Student: The target is a probable deoxyuridine 5'-triphosphate nucleotidohydrolase from Archaeoglobus fulgidus.

Target sequence: MAVLSGDEIRKLIQKEGLIRDYVDLETQIQPNGFDCTLRSVYRLRGCGRVDFDNSRRELPELEEVEFRDWVYLPKGVYRAKLNEVVRLGNDIMAIARPRSTLIRCGANVLTAVWDAGYEGRSEVSIVVHNDYGIWLSRNARIIQLVFIRLSSPTKGYEGVYKGENIDS

Starting minibinder: MEFKTENGKVFSEEEIEELLEKMVKEGYAKNLIRLIEKGNKEMIREGLNQALYNLLGAKEGEEIKEEELTKEKLEKIKEELEKLQKQ

Computed backbone of the complex, before any changes:
């Protein structure tokens, strides 16, 4: 069981399509991860509801923050879509951390865990703590995925977000 | 005060007043005030155009012309934003 190196990630992209729709493979490959890029940003315009079995789950409405090459985000909480589509086998999961540049600009990027078997264009939350906001470009590298090989395969992710945003 | 755009549309005094109110409500004002204080016209223009786009629904071509950003107009914008923040 180990964290995948950049070389292992590259091989899995080429052989199994671990990640697609990236902007530039060589820039985004890191020694022990892969940098994902900003596609679109949304404001939250509603209340959420979270329960144990998801029978009462409700997500807030989203309002897209349209932009051309650059978006200015005032202090606040946003959802964002990444460009990359991640396709995990039943033996690999992922976690992510914001790039240090975002942290130094007073912003965080919050993610869930990528479960083994997941495929989708993932969403993240961008939290801008800086009172003066942040400028982000289209395709800005905002998080680094860290891929972790399971000690044994699992049945794989079958949650509601499997296949999310692939066409959008 | 009003602002002319690249495609000839003019944002009226009333529209600009609405923009400034929304900028305070949505958190745009603090950074714009700082940019005006520093005199960074390029970033001021980008910030205003982004706000017009997102808060008033400005369309392609409705970018404020750079020559519209006179020191007099920018100081008025800063003063109005500061007043609105204190309300």

All structures and outcomes here are computed rather than measured, so real binding may differ.

Would the binder mutations E26->Y and R34->W likely compromise its hold on the target?

Tutor: Unlikely; the hold probably stays the same. Originally, E26 in the binder's first helix forms a salt bridge with target R45, and R34 in its second helix rests against target Y132. The mutant cannot be placed reliably, so what the new rings touch is unknown. The starting design remains the incumbent.

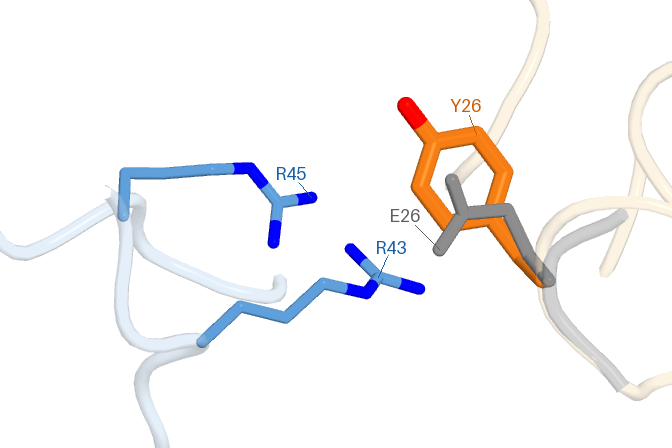
E26->Y near target R43 and R45, with the old side chain gray, the new one orange and target residues blue. Throughout, dashed lines are the polar contacts of just the one model drawn; the text goes by what most predictions agree on, which may be fewer bonds.

Student: True or false: K30->V with R34->M weakens predicted binding.

Tutor: False; predicted binding barely shifts. Both new side chains in helix 2 still lie against target Y132. Valine gives up the salt bridge to target D131, which suggests that this charge pair is dispensable. Neither mutation is kept.

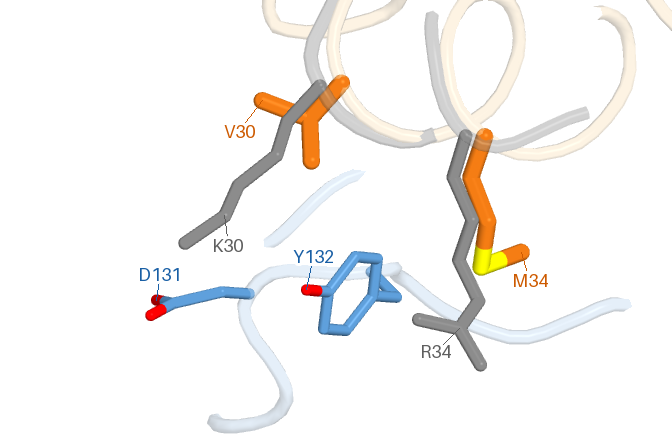
K30->V and R34->M beside target D131 and Y132.

Student: Give me a call on Y28->L with Q50->N: keep, cut, or indifferent?

Tutor: Cut; predicted binding worsens. In the incumbent, Y28 hydrogen bonds to target R43 and leans on target Y72 and P74, while Q50 in helix 3 meets target V71. Smaller side chains might fall short of these partners, but the mutant's placement is too uncertain to tell.

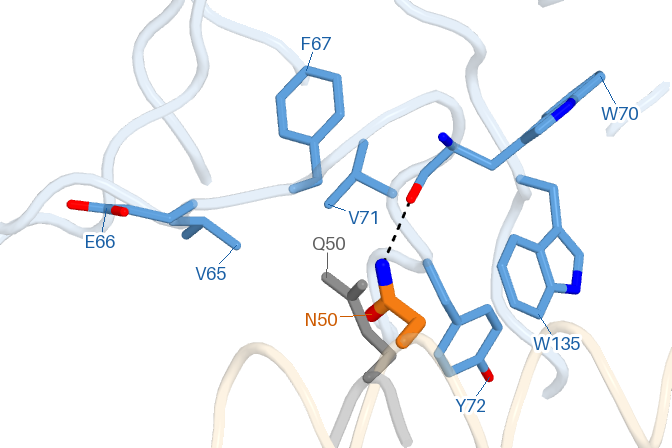
Q50->N with the surrounding target residues, including W70, V71 and Y72.

Student: Would L35->E with E46->Y likely compromise the binder's hold?

Tutor: Unlikely; the hold would probably tighten a great deal. Binder L35 has no steady partner, whereas E35 hydrogen bonds from helix 2 to target W135. On helix 3, E46 touches only that tryptophan, but Y46 spreads across target D69, W70 and W135 and hydrogen bonds to D69. A neutral ring plausibly suits this aromatic, acidic patch better than a carboxylate, though either mutation could drive the gain. Both enter the incumbent.

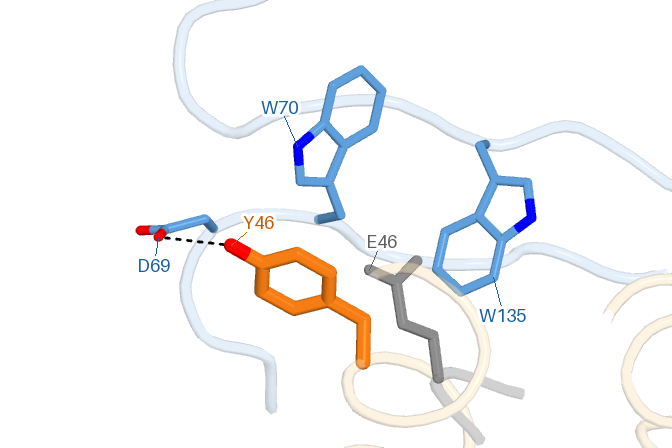
E46->Y beside target D69, W70 and W135.

Student: True or false: Y46->W makes this a weaker binder in the predictions.

Tutor: True, it is expected to be weaker. Tryptophan covers the same patch and reaches target R68, but lacks the hydrogen bond to target D69. Binder Y53 also loses its bond to target R68, so the larger ring may unsettle its surroundings. Tyrosine stays.

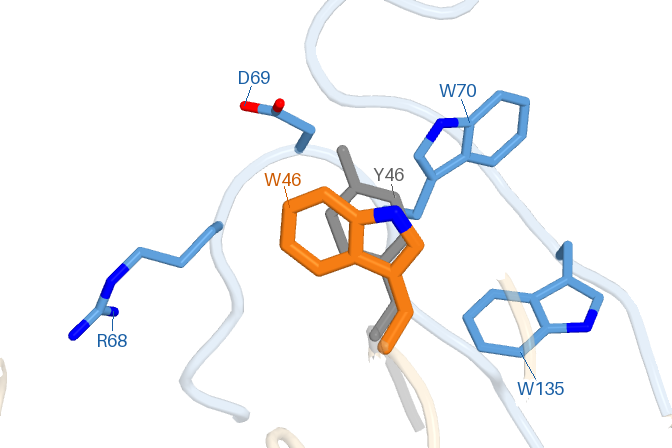
Y46->W among target R68, D69, W70 and W135.

Student: What is your call on Y46->V: keep, cut, or indifferent?

Tutor: Cut; modelled binding worsens. Valine retains target W135 but leaves D69 and W70, and binder N31 and E35 lose their hydrogen bonds to W135. It seems too short to span the patch that tyrosine fits.

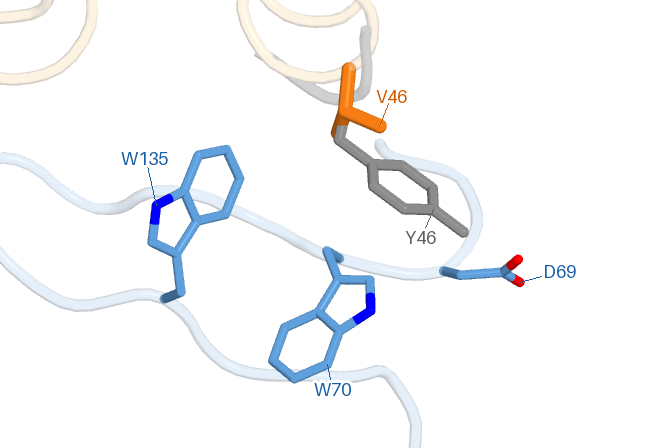
Y46->V near target D69, W70 and W135.

Student: Would K30->R with Y46->F likely loosen the hold?

Tutor: Yes, and probably severely. The binder is modelled in a different pose. Its residue 30 leaves target Y132 for a salt bridge with D21, close to the like charge of R39, while its F46 settles against target R10, I13, Q14 and L25. With two mutations and a move, the missing hydroxyl cannot take the blame alone. The incumbent stands.

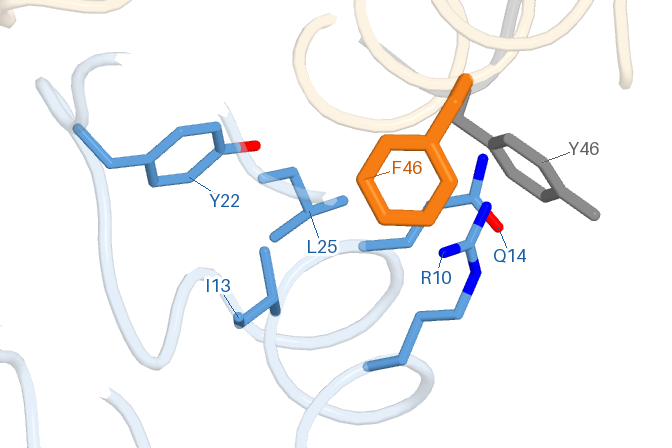
Y46->F near target R10, I13, Q14, Y22 and L25, with the old binder overlaid on the new pose.

Student: True or false: R34->L with N54->A lowers predicted affinity.

Tutor: False; computed affinity hardly moves. Leucine preserves the contact with target Y132. Binder N54, on helix 3, sits against target V65 and E66 and hydrogen bonds to the E66 backbone, whereas alanine only grazes them. Binder K30 regains its salt bridge to target D131, perhaps compensating. Neither mutation is adopted.

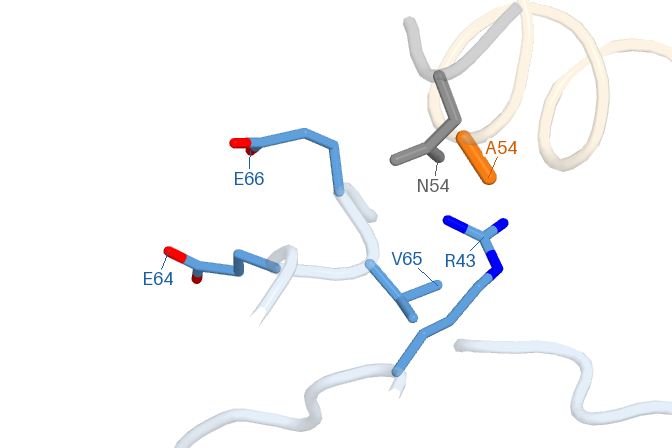
N54->A near target R43, E64, V65 and E66.

Student: Give me a call on M43->F: keep, cut, or indifferent?

Tutor: Keep; predicted binding improves. Both side chains reach from helix 3 to target W70 and W135, but a rigid ring may fit the tryptophans better than flexible methionine does. Binder Y46 loses its hydrogen bond to target D69, so that bond looks inessential. F43 joins the incumbent.

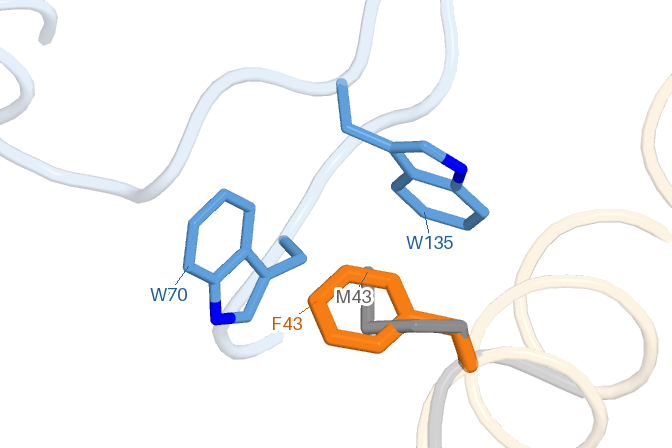
M43->F beside target W70 and W135.

Student: Would N31->F likely compromise the hold?

Tutor: Yes, it likely would. Binder N31, in helix 2, touches target Y72 and W135 and hydrogen bonds to the latter. Phenylalanine touches both but cannot make that bond, and binder E35 loses its own bond to W135. The extra bulk may crowd this spot, and the mutation is dropped.

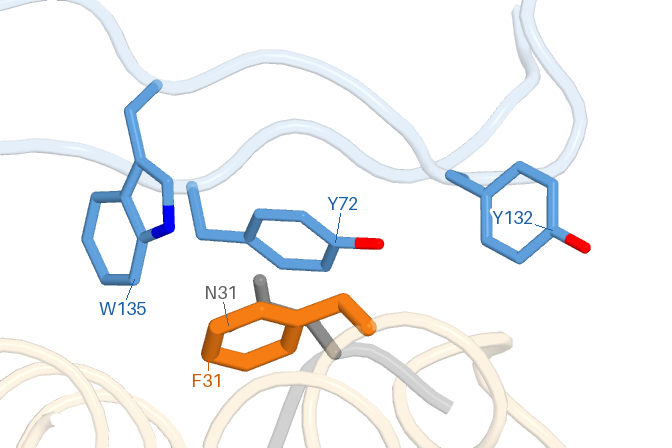
N31->F among target Y72, Y132 and W135.

Student: True or false: N54->H weakens modelled binding.

Tutor: True, it is predicted to become much weaker. Histidine retains asparagine's contacts with target V65 and E66, including the backbone hydrogen bond. Some packing disappears elsewhere, such as binder Y53 against target E66, but the contacts do not explain so large a drop. N54 stays.

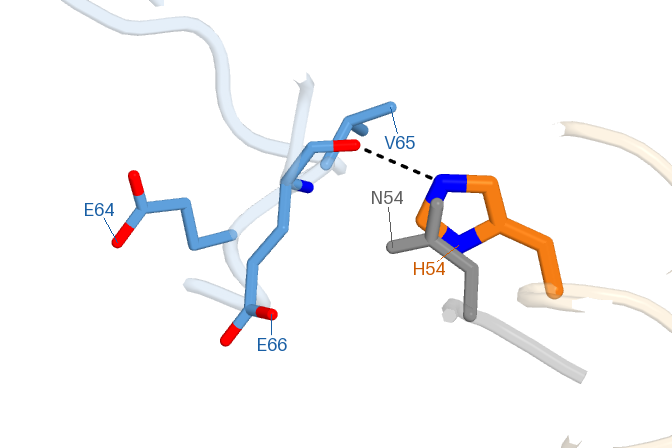
N54->H beside target E64, V65 and E66.

Student: Keep, cut, or indifferent on N7->S with G47->A?

Tutor: Cut; expected binding worsens. Binder position 7 lies in a loop with no steady target contact either way. On helix 3, G47 just brushes target W135, and alanine rests against it. The added methyl may intrude on a close fit, although an effect of the loop mutation cannot be excluded.

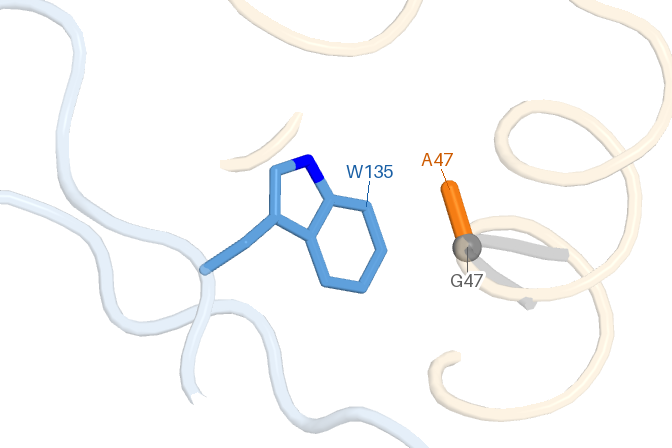
G47->A next to target W135.

Student: Would Y28->N with K30->V likely compromise the hold?

Tutor: Yes, likely by a wide margin. Binder Y28 lies against target Y72, which asparagine scarcely reaches, and binder residue 30 lets go of target Y132. Since K30->V is tolerated in an earlier pairing, and both mutants lacking Y28 fare worse, the lost ring is the likelier cause, though it is never changed alone. The incumbent stays.

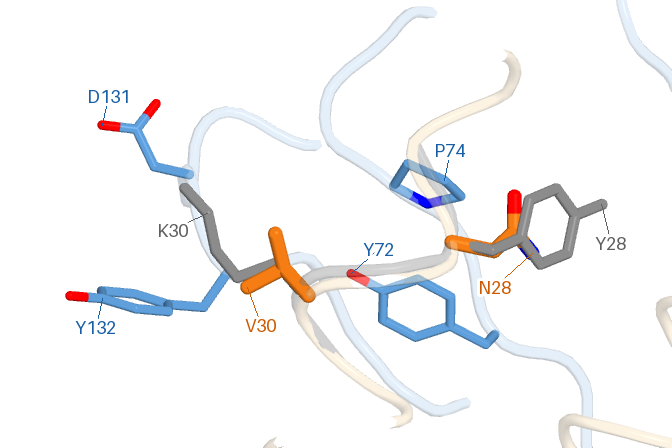
Y28->N and K30->V near target Y72, P74, D131 and Y132.

Student: True or false: N31->G with I44->A gives a weaker predicted binder.

Tutor: False; predicted binding is about level. Glycine trades asparagine's contacts with target Y72 and W135 for a hydrogen bond from its own backbone to Y72. Binder position 44, in helix 3, has no steady target partner before or after. This pair is not carried forward.

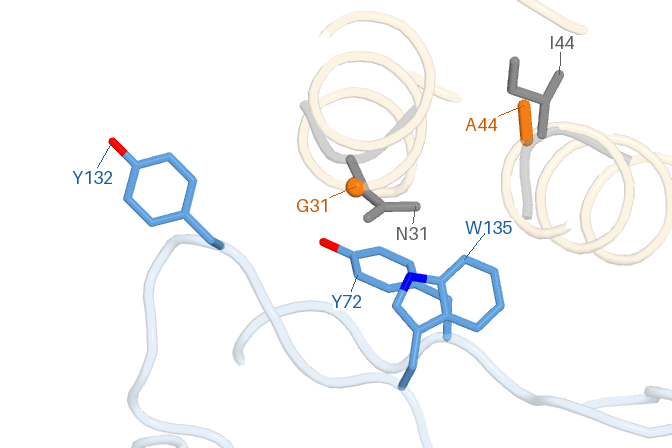
N31->G and I44->A with target Y72, Y132 and W135.

Student: Give me a call on N31->G with R34->K: keep, cut, or indifferent?

Tutor: Keep; computed binding improves. Binder G31 again bonds through its backbone to target Y72, and K34 lies against target Y132, which the incumbent's R34 no longer steadily touches. Lysine may supply the gain, or I44->A may mask a benefit of glycine in the previous mutant. Both mutations enter the incumbent.

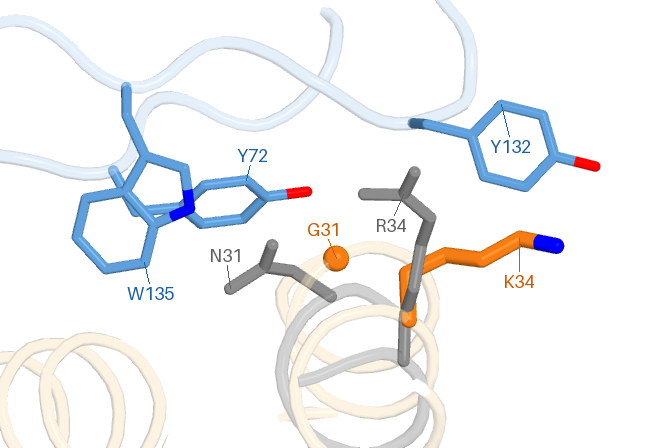
N31->G and R34->K with target Y72, Y132 and W135.

Student: Would G31->W with Y46->K likely compromise the hold?

Tutor: Yes, the hold probably weakens. Binder W31 meets target Y72, Y132 and W135, but the backbone bond to Y72 goes, as does binder E35's bond to W135. Binder K46 forms a salt bridge with target D69 and still touches both tryptophans. Bulk at 31 and replacing Y46 each fare poorly in earlier mutants, so both may contribute. Neither is kept.

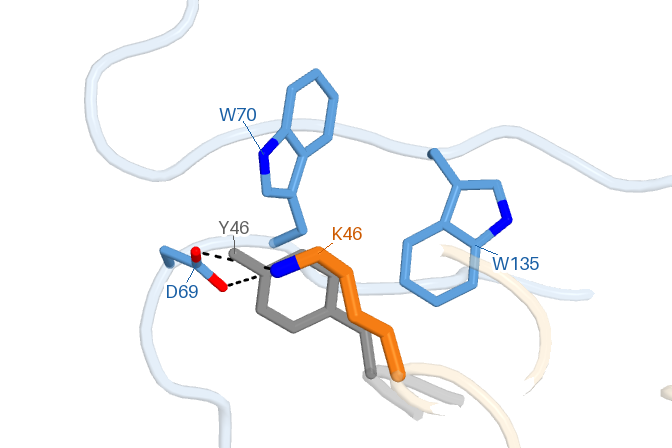
Y46->K beside target D69, W70 and W135.

Student: Which design comes out best overall?

Tutor: The incumbent carrying N31->G, R34->K, L35->E, M43->F and E46->Y. It is predicted to bind far better than the start, with a confidently modelled interface.

Final sequence: MEFKTENGKVFSEEEIEELLEKMVKEGYAKGLIKEIEKGNKEFIRYGLNQALYNLLGAKEGEEIKEEELTKEKLEKIKEELEKLQKQ

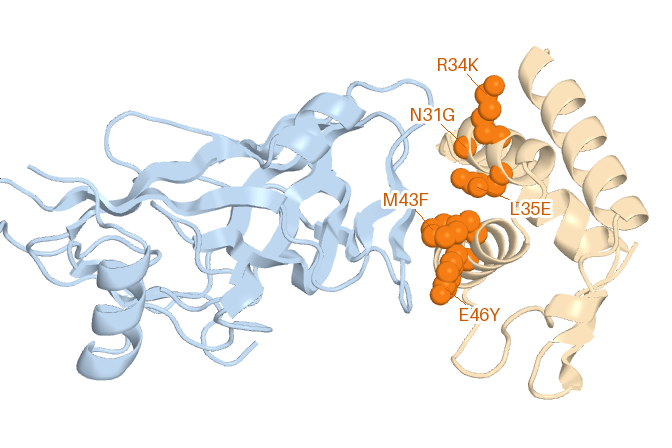
The final complex, with the target pale blue, the binder pale orange and side chains that differ from the start as orange spheres.

Student: What does this target want from a binder?

Tutor: The predictions favor covering target W70 and W135 with aromatic rings, phenylalanine at binder position 43 and tyrosine at 46, while glutamate at 35 accepts a hydrogen bond from W135. Along helix 2, they favor tyrosine at 28 against target P74, and glycine at 31 together with lysine at 34, meeting target Y72 and Y132.

Around that core, binder Q50, Y53 and N54 offer packing and hydrogen bonds along the target stretch from V65 to Y72. Acidic binder residues pair with target arginines, E26 with R43 and R45 and E63 with R68, though E26 appears replaceable.

The predictions disfavor bulky rings at binder position 31, tryptophan or valine at 46, and histidine at 54. Less certainly, because the mutations come in pairs, they disfavor shrinking Y28 or enlarging G47. Overall, they seem to reward a good fit against the target's aromatic residues more than extra salt bridges.